The surface covered by this minibinder, on a DUF4809 domain-containing protein from Enterococcus, comprises the edge of a β-strand, the helix beside it, and a face formed by neighbouring strands and loops. All structures and binding outcomes described here come from prediction, and none has been measured.

Target sequence: MQAIIKFDHLYIDGGCNACGVVRCESYTLYYLDKEIGFGFLDLENLIPAIVQANGWRQSYEEVGIGEEMEGFKKGETFIQAELNGHQMTYINHTSGEKIMTTNSYKNDNAQLFATINEILTKLFDIEAIDFVMEEIDA

Starting sequence of the 71-residue binder: MSKKEQVKEDLEKLIEENKDNIAKEAVEKLKKKLKEKYGIQLFVSVKSDSPEGDKFFFIAVKLVKRRILGQ

A model of the two together, with the target as the first chain:
Amino acid sequence: MQAIIKFDHLYIDGGCNACGVVRCESYTLYYLDKEIGFGFLDLENLIPAIVQANGWRQSYEEVGIGEEMEGFKKGETFIQAELNGHQMTYINHTSGEKIMTTNSYKNDNAQLFATINEILTKLFDIEAIDFVMEEIDA
Amino acid sequence: MSKKEQVKEDLEKLIEENKDNIAKEAVEKLKKKLKEKYGIQLFVSVKSDSPEGDKFFFIAVKLVKRRILGQ
Repeated sequence: MQAIIKFDHLYIDGGCNACGVVRCESYTLYYLDKEIGFGFLDLENLIPAIVQANGWRQSYEEVGIGEEMEGFKKGETFIQAELNGHQMTYINHTSGEKIMTTNSYKNDNAQLFATINEILTKLFDIEAIDFVMEEIDA
Repeated sequence: MSKKEQVKEDLEKLIEENKDNIAKEAVEKLKKKLKEKYGIQLFVSVKSDSPEGDKFFFIAVKLVKRRILGQ
């Protein structure tokens, strides 16, 4: 399965006179023949967008009085998604399968995509994605 | 009213409603509006509630203006 990530340059105010204008990249994800979303690449935004495009829905499961596990549900399967400091954790509470990773990839897109594919294939039963990066010329 | 005009009105309303709110809350409201009303995901995350995070709301608004409004 292929997804296309188109990107170009975004120029923003650095927030002080000495900072000037800062250049960064903005991205648009095309997956399953449609634009899924746009902005910056991180695990916290990409996983929800991809799994929801595959029929998973955001869900909250009660764990105690006034407490909820946040995650995604499809059929009888619930995958918890938890951010704790710099760590993202995904847990299948039926199988016990768990993936723990950093929530920061510091411009290492290859590692980000490899981690996404590990999570998708092992926990969400989603085919691994070949992410193709395309720069949009200005 | 066109989709572009509706997004513009929603964005202007969100800017005014959140001028005194911290950036994390404002970004989350914008993300929710885009997802629920227009079916599109905005890939912006605010990691801090501090004033340094205020730039992320304006960055998010700039992204929407560029990608959806053609600005």

Binder Q41 and F43 pair through their backbones with the target segment from I36 to F40, while the binder's third helix lies across target L10, F38 and F40. Each step alters the incumbent, the best design so far, and is compared with it. Replacements are always in the binder, and target residues are marked as such.

The first step combines V44S, F56K and R66K, and scores below the starting design. Serine gives up the packing of V44 against target F40. K66 keeps the salt bridge to target D8 but loses target L10 and S26, and position 56 has no stable partner in either form. The cost cannot be assigned to any one replacement.

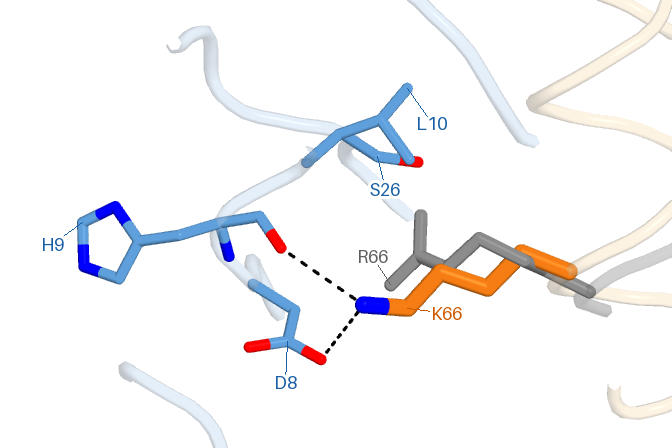
R66K beside target D8, H9, L10 and S26, with the old side chain in gray, the new in orange and target residues in blue. These views use one predicted model apiece and draw its polar contacts as dashes; the text goes by what most predictions agree on, which may be fewer bonds.

K31M, in the second helix, is predicted to be strongly deleterious. K31 donates a hydrogen bond to target N45, and with methionine the binder can no longer be placed reliably. Methionine is similarly long but lacks the amino group, which suggests that the polar tip is what matters.

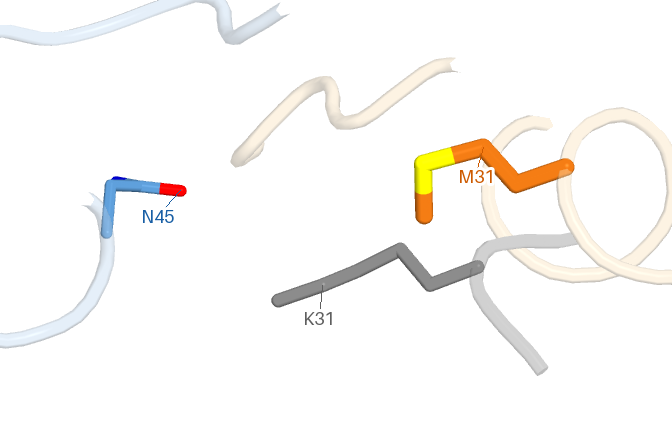
K31M beside target N45.

I22S is predicted to be beneficial and is carried forward. Neither residue at this loop position makes a lasting contact with the target, and R66 loses its hydrogen bond to target S26, so the contacts do not explain the gain.

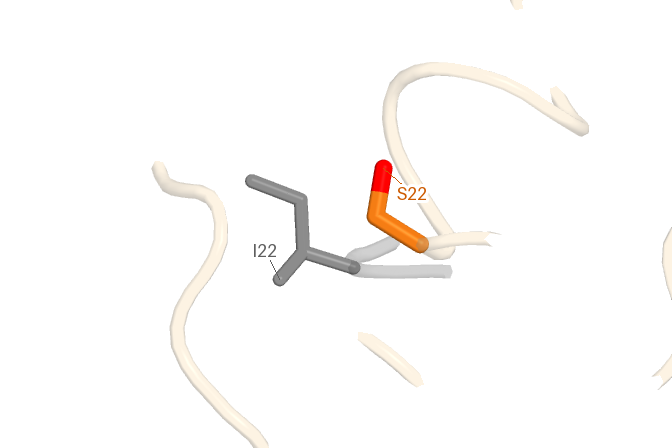
I22S, with no target residue near enough to be drawn.

R66K alone is predicted to be neutral, and the incumbent stands. Lysine loses the packing against target L10 but preserves the salt bridge to target D8 and the hydrogen bond to the backbone of target H9. Either positive side chain appears adequate here.

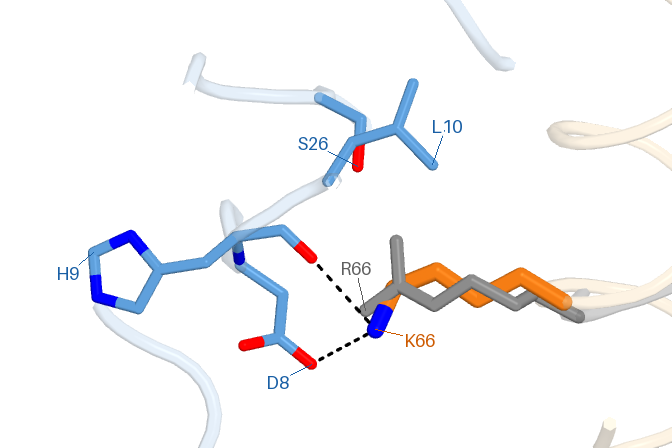
R66K with target D8, H9, L10 and S26.

Pairing A60L with R66K scores far below the incumbent. A60 has no stable contact, and leucine only grazes target F40, while binder F43 and I59 lose their packing on that ring and Q41 loses its backbone bond to target I36. New contacts nearby do not compensate. Since R66K alone is neutral, the likely cause is the bulkier leucine displacing its neighbours.

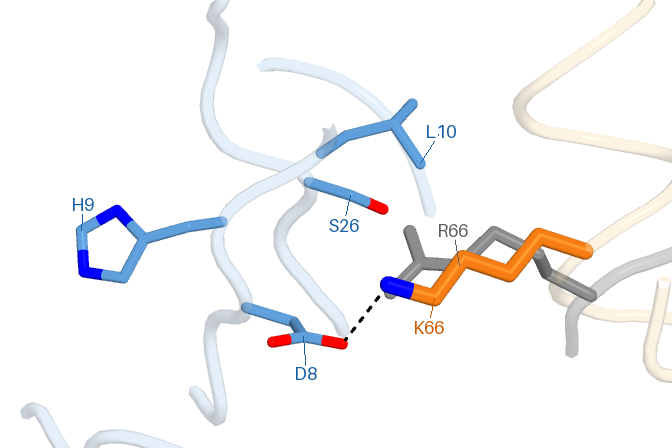
R66K, made alongside A60L, near target D8, H9, L10 and S26.

With Q41W and I68V, the modelled interface improves, and both join the incumbent. Tryptophan retains the backbone pairing and extends the side-chain packing from target A49 to target I36, P48 and Q52. V68 rests against target F38 as isoleucine does. A broad indole spanning the target's strand and helix is a plausible source of the gain, although the step does not isolate it.

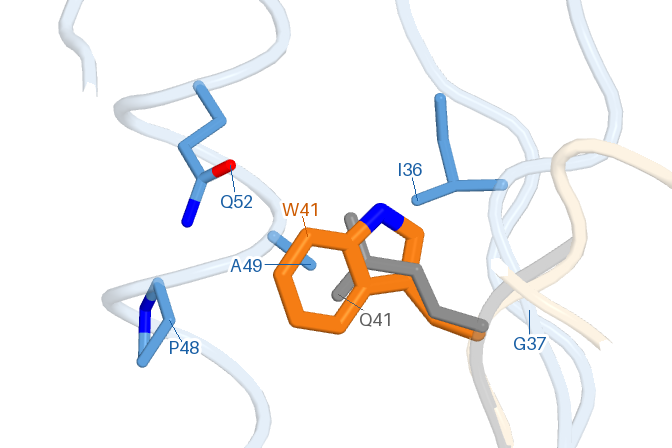
Q41W among target I36, G37, P48, A49 and Q52.

V44S, now on its own, is expected to hurt considerably. Valine sits against target F40, whereas serine merely brushes that ring and target N45; elsewhere, R67 loses its hydrogen bond to target Y30. A small polar group seems a poor cover for an aromatic surface.

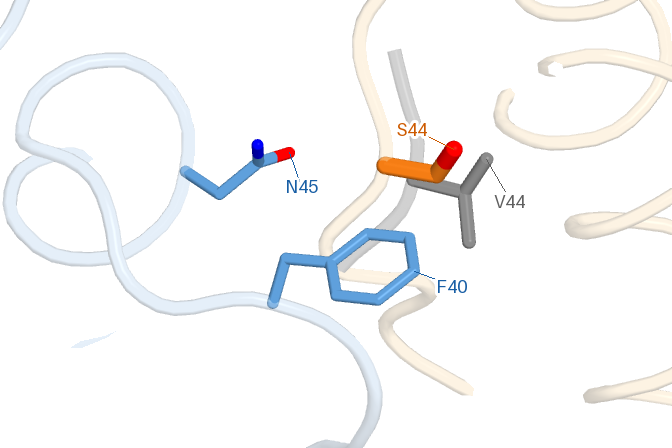
V44S beside target F40 and N45.

The combination of F43W and V64I is predicted to be strongly deleterious. No dependable bound arrangement emerges. In the incumbent, V64 touches target F38, and F43 fits between the target's strand edge and helix, against target L29, G37, L46 and A49 among others. That pocket may be too tight for an indole, though V64I could also contribute.

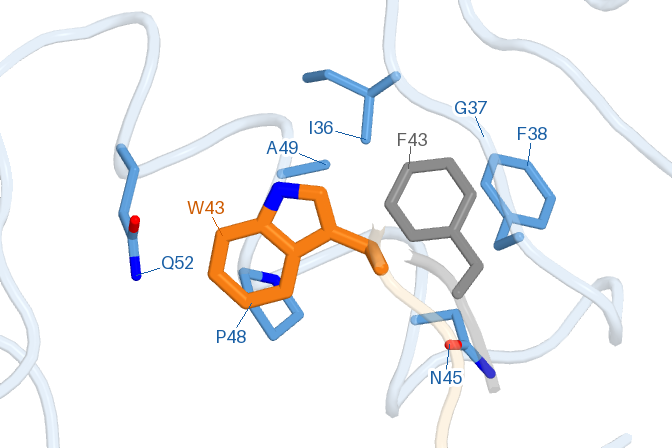
F43W with target I36, G37, F38, N45, P48, A49 and Q52.

The next step makes K62E, L63M and R66K, scores above the incumbent and takes its place. Methionine keeps leucine's contacts with target L10, F38 and F40 and adds target S26 and G39, perhaps because an unbranched chain reaches farther. E62 trades target L10 and Y11 for target I12, and K66 maintains the bridge to target D8. Binder F56 and F58 also settle onto target F40 and I12, respectively. The individual contributions remain unresolved.

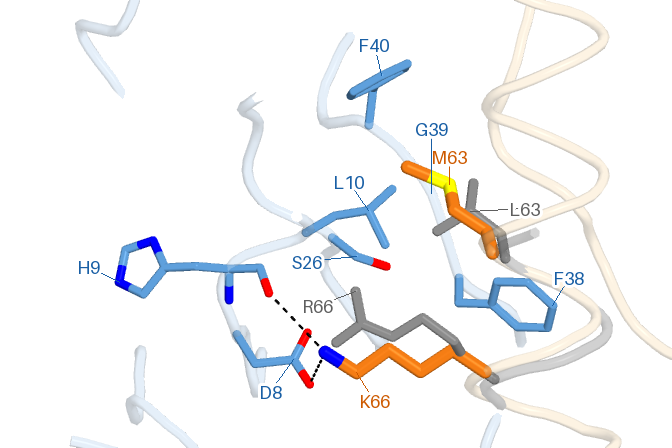
L63M and R66K with target D8, H9, L10, S26, F38, G39 and F40.

Under L42A, V44A and M63Q, the modelled interface deteriorates sharply, and the binder's position becomes uncertain. The alanines shorten side chains that cover target F38 and F40, while glutamine brings a polar amide to the same patch. Together they probably remove too much hydrophobic contact.

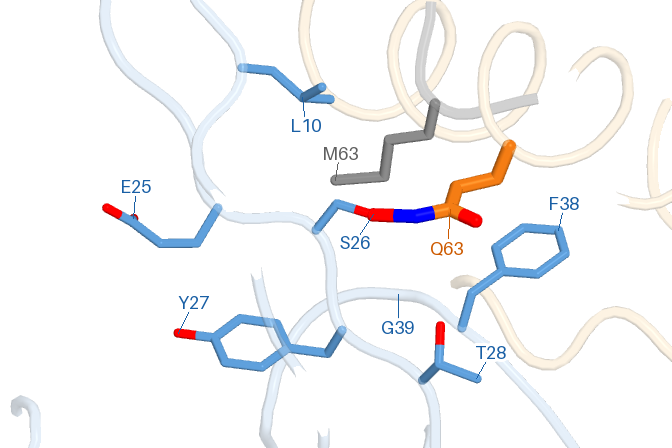
M63Q near target L10, S26, T28, F38 and G39.

L42F with K47L scores far below the incumbent. Phenylalanine still meets target F38, but leucine cannot reproduce the salt bridge from K47 to target E44 and only skims target H86 and N103. The bridge from K66 to target D8 also disappears, as does the packing of F56 on target F40. Lost charge pairing, added bulk at position 42, or both may be responsible.

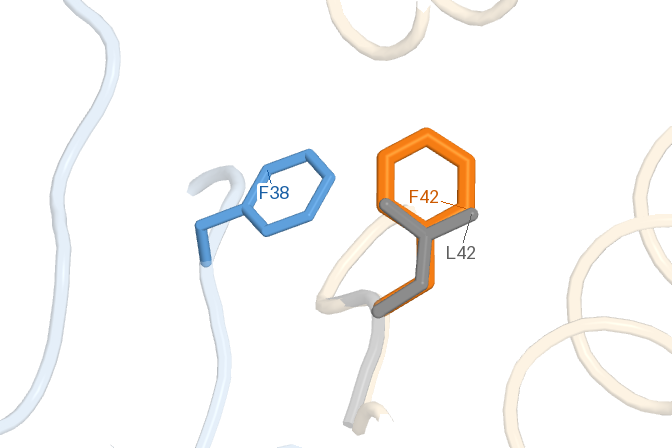
L42F beside target F38.

V44R is expected to hurt severely, and it leaves the binder without a well-defined placement. A long, charged side chain replaces the valine lying on target F40. Taken with V44S, this points to a need for nonpolar contact at position 44.

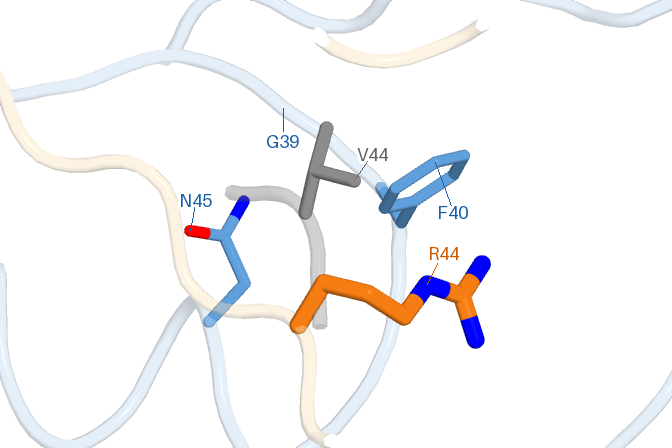
V44R near target G39, F40 and N45.

R67L is predicted to be highly deleterious. Arginine forms a salt bridge with target E35, donates hydrogen bonds to target T28 and Y30, and lies against target F38. Leucine keeps none of these and makes only glancing contact with target S26 to T28. The site apparently calls for both reach and a charged tip.

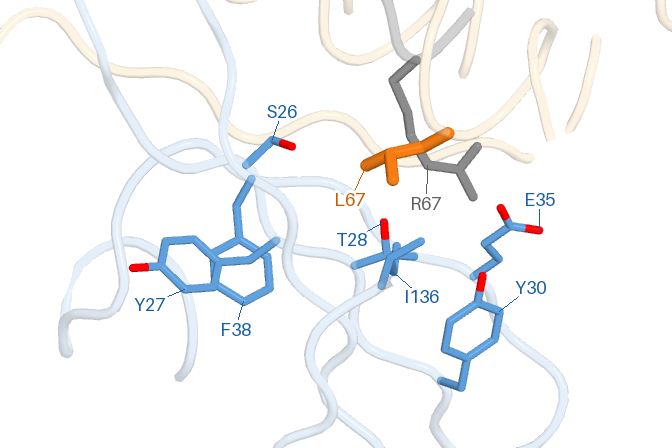
R67L among target S26, Y27, T28, Y30, E35 and F38.

With M63Y, the modelled interface deteriorates greatly, and no credible docked arrangement remains. Methionine lies among target L10, S26, F38 and F40, in a space that also accepts leucine. A rigid phenolic ring is probably too large for it.

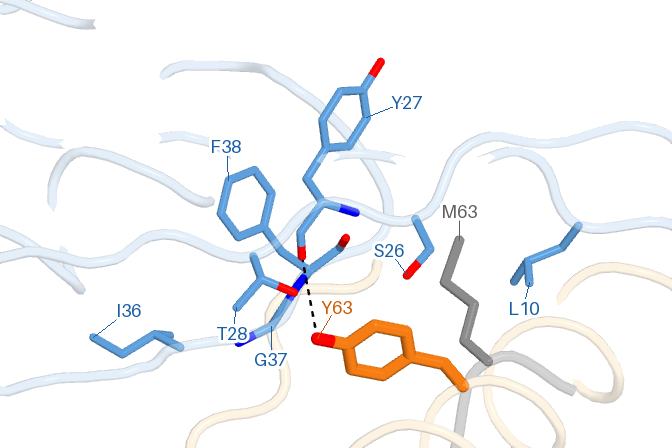
M63Y near target L10, S26, T28, G37 and F38.

F56W, I59V and K66A together score below the incumbent. W56 and V59 both retain target F40, with position 59 exchanging target V22 for target I12. Alanine forfeits the salt bridge to target D8 and the hydrogen bond to target H9. That loss is a reasonable explanation, but it is not separated from the other replacements.

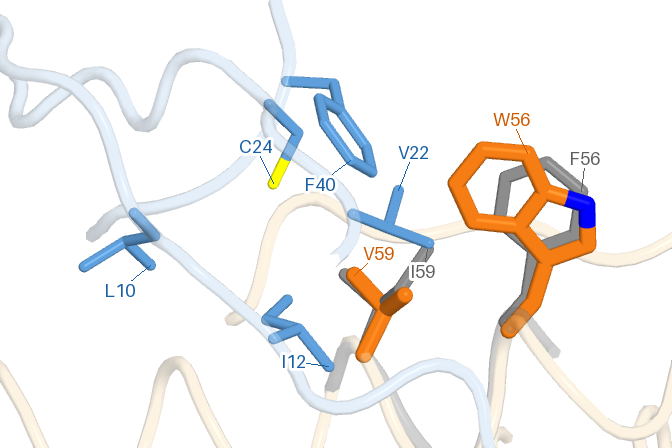
I59V and F56W with target L10, I12, V22, C24 and F40.

V44I scores about level with the incumbent and is not adopted. Isoleucine covers target F40 as valine does, although K66 loses its hydrogen bond to target H9. The position seems to tolerate an extra carbon in a branched, hydrophobic side chain.

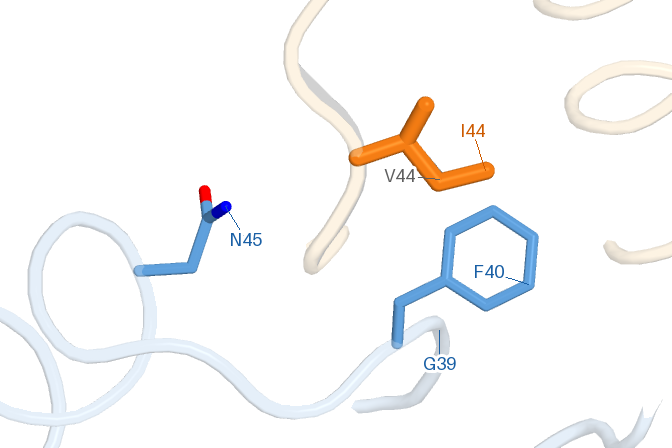
V44I near target G39, F40 and N45.

K66L with R67L is expected to hurt badly, and the complex cannot be modelled with confidence. The pair removes the positive charges that engage target D8 and E35. Because R67L is already very costly alone, the share due to K66L is unknown.

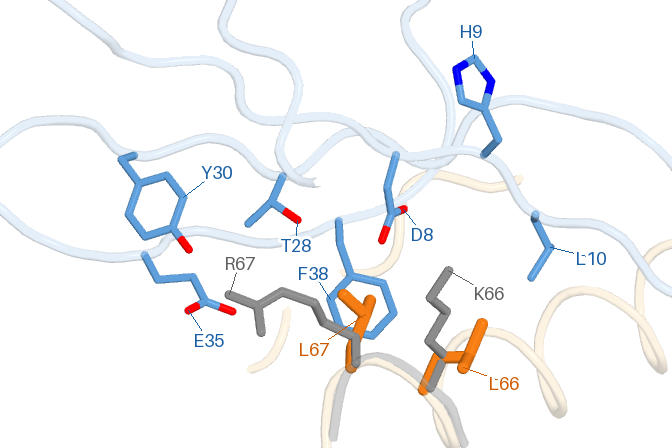
K66L and R67L, laid onto the incumbent's pose, near target D8, H9, T28, Y30, E35 and F38.

W41Y with F43V scores far below the incumbent and yields no trustworthy binding geometry. Both replacements shrink strand side chains that reach toward the target helix. Tyrosine may cover less of target P48 and Q52, and valine may underfill the pocket by target L29 and L46, but neither is tested alone.

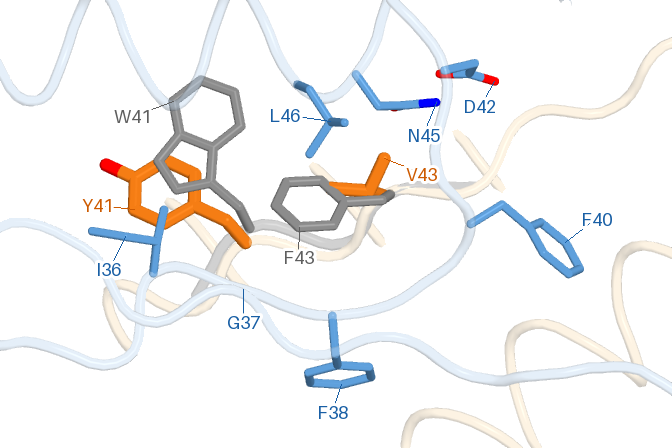
W41Y and F43V, laid onto the incumbent's pose, near target I36, G37, F38, F40, N45 and L46.

The best design overall carries I22S, Q41W, K62E, L63M, R66K and I68V. It scores far above the starting design, and its interface is predicted with confidence.

Its sequence is: MSKKEQVKEDLEKLIEENKDNSAKEAVEKLKKKLKEKYGIWLFVSVKSDSPEGDKFFFIAVEMVKKRVLGQ

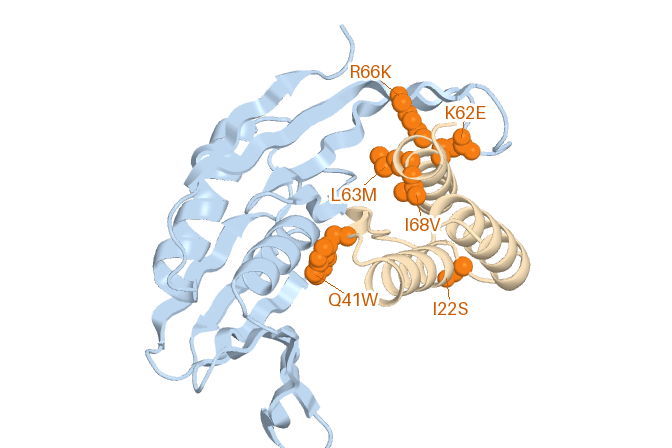
The whole final complex, with the target in pale blue, the binder in pale orange and side chains that differ from the start as orange spheres.

Against this target, the predictions favor a binder strand that pairs with the backbone of target I36 to F40 and turns aromatic side chains toward the adjacent helix, here W41 and F43. They also favor closely fitted nonpolar cover for target F38 and F40: leucine at binder position 42, valine or isoleucine at 44, and a non-aromatic hydrophobic residue such as methionine at 63. Around this core, the preferred side chains are positive, with K31 facing target N45, K47 facing target E44, lysine or arginine at 66 facing target D8, and R67 reaching target E35, T28 and Y30.

The predictions argue most directly against polar or charged residues at binder position 44, tyrosine at 63, and nonpolar substitutes for K31 or R67. Combined replacements suggest, less certainly, that A60 should stay small, that L42 and F43 should keep their size, and that positions 47 and 66 should keep their charge.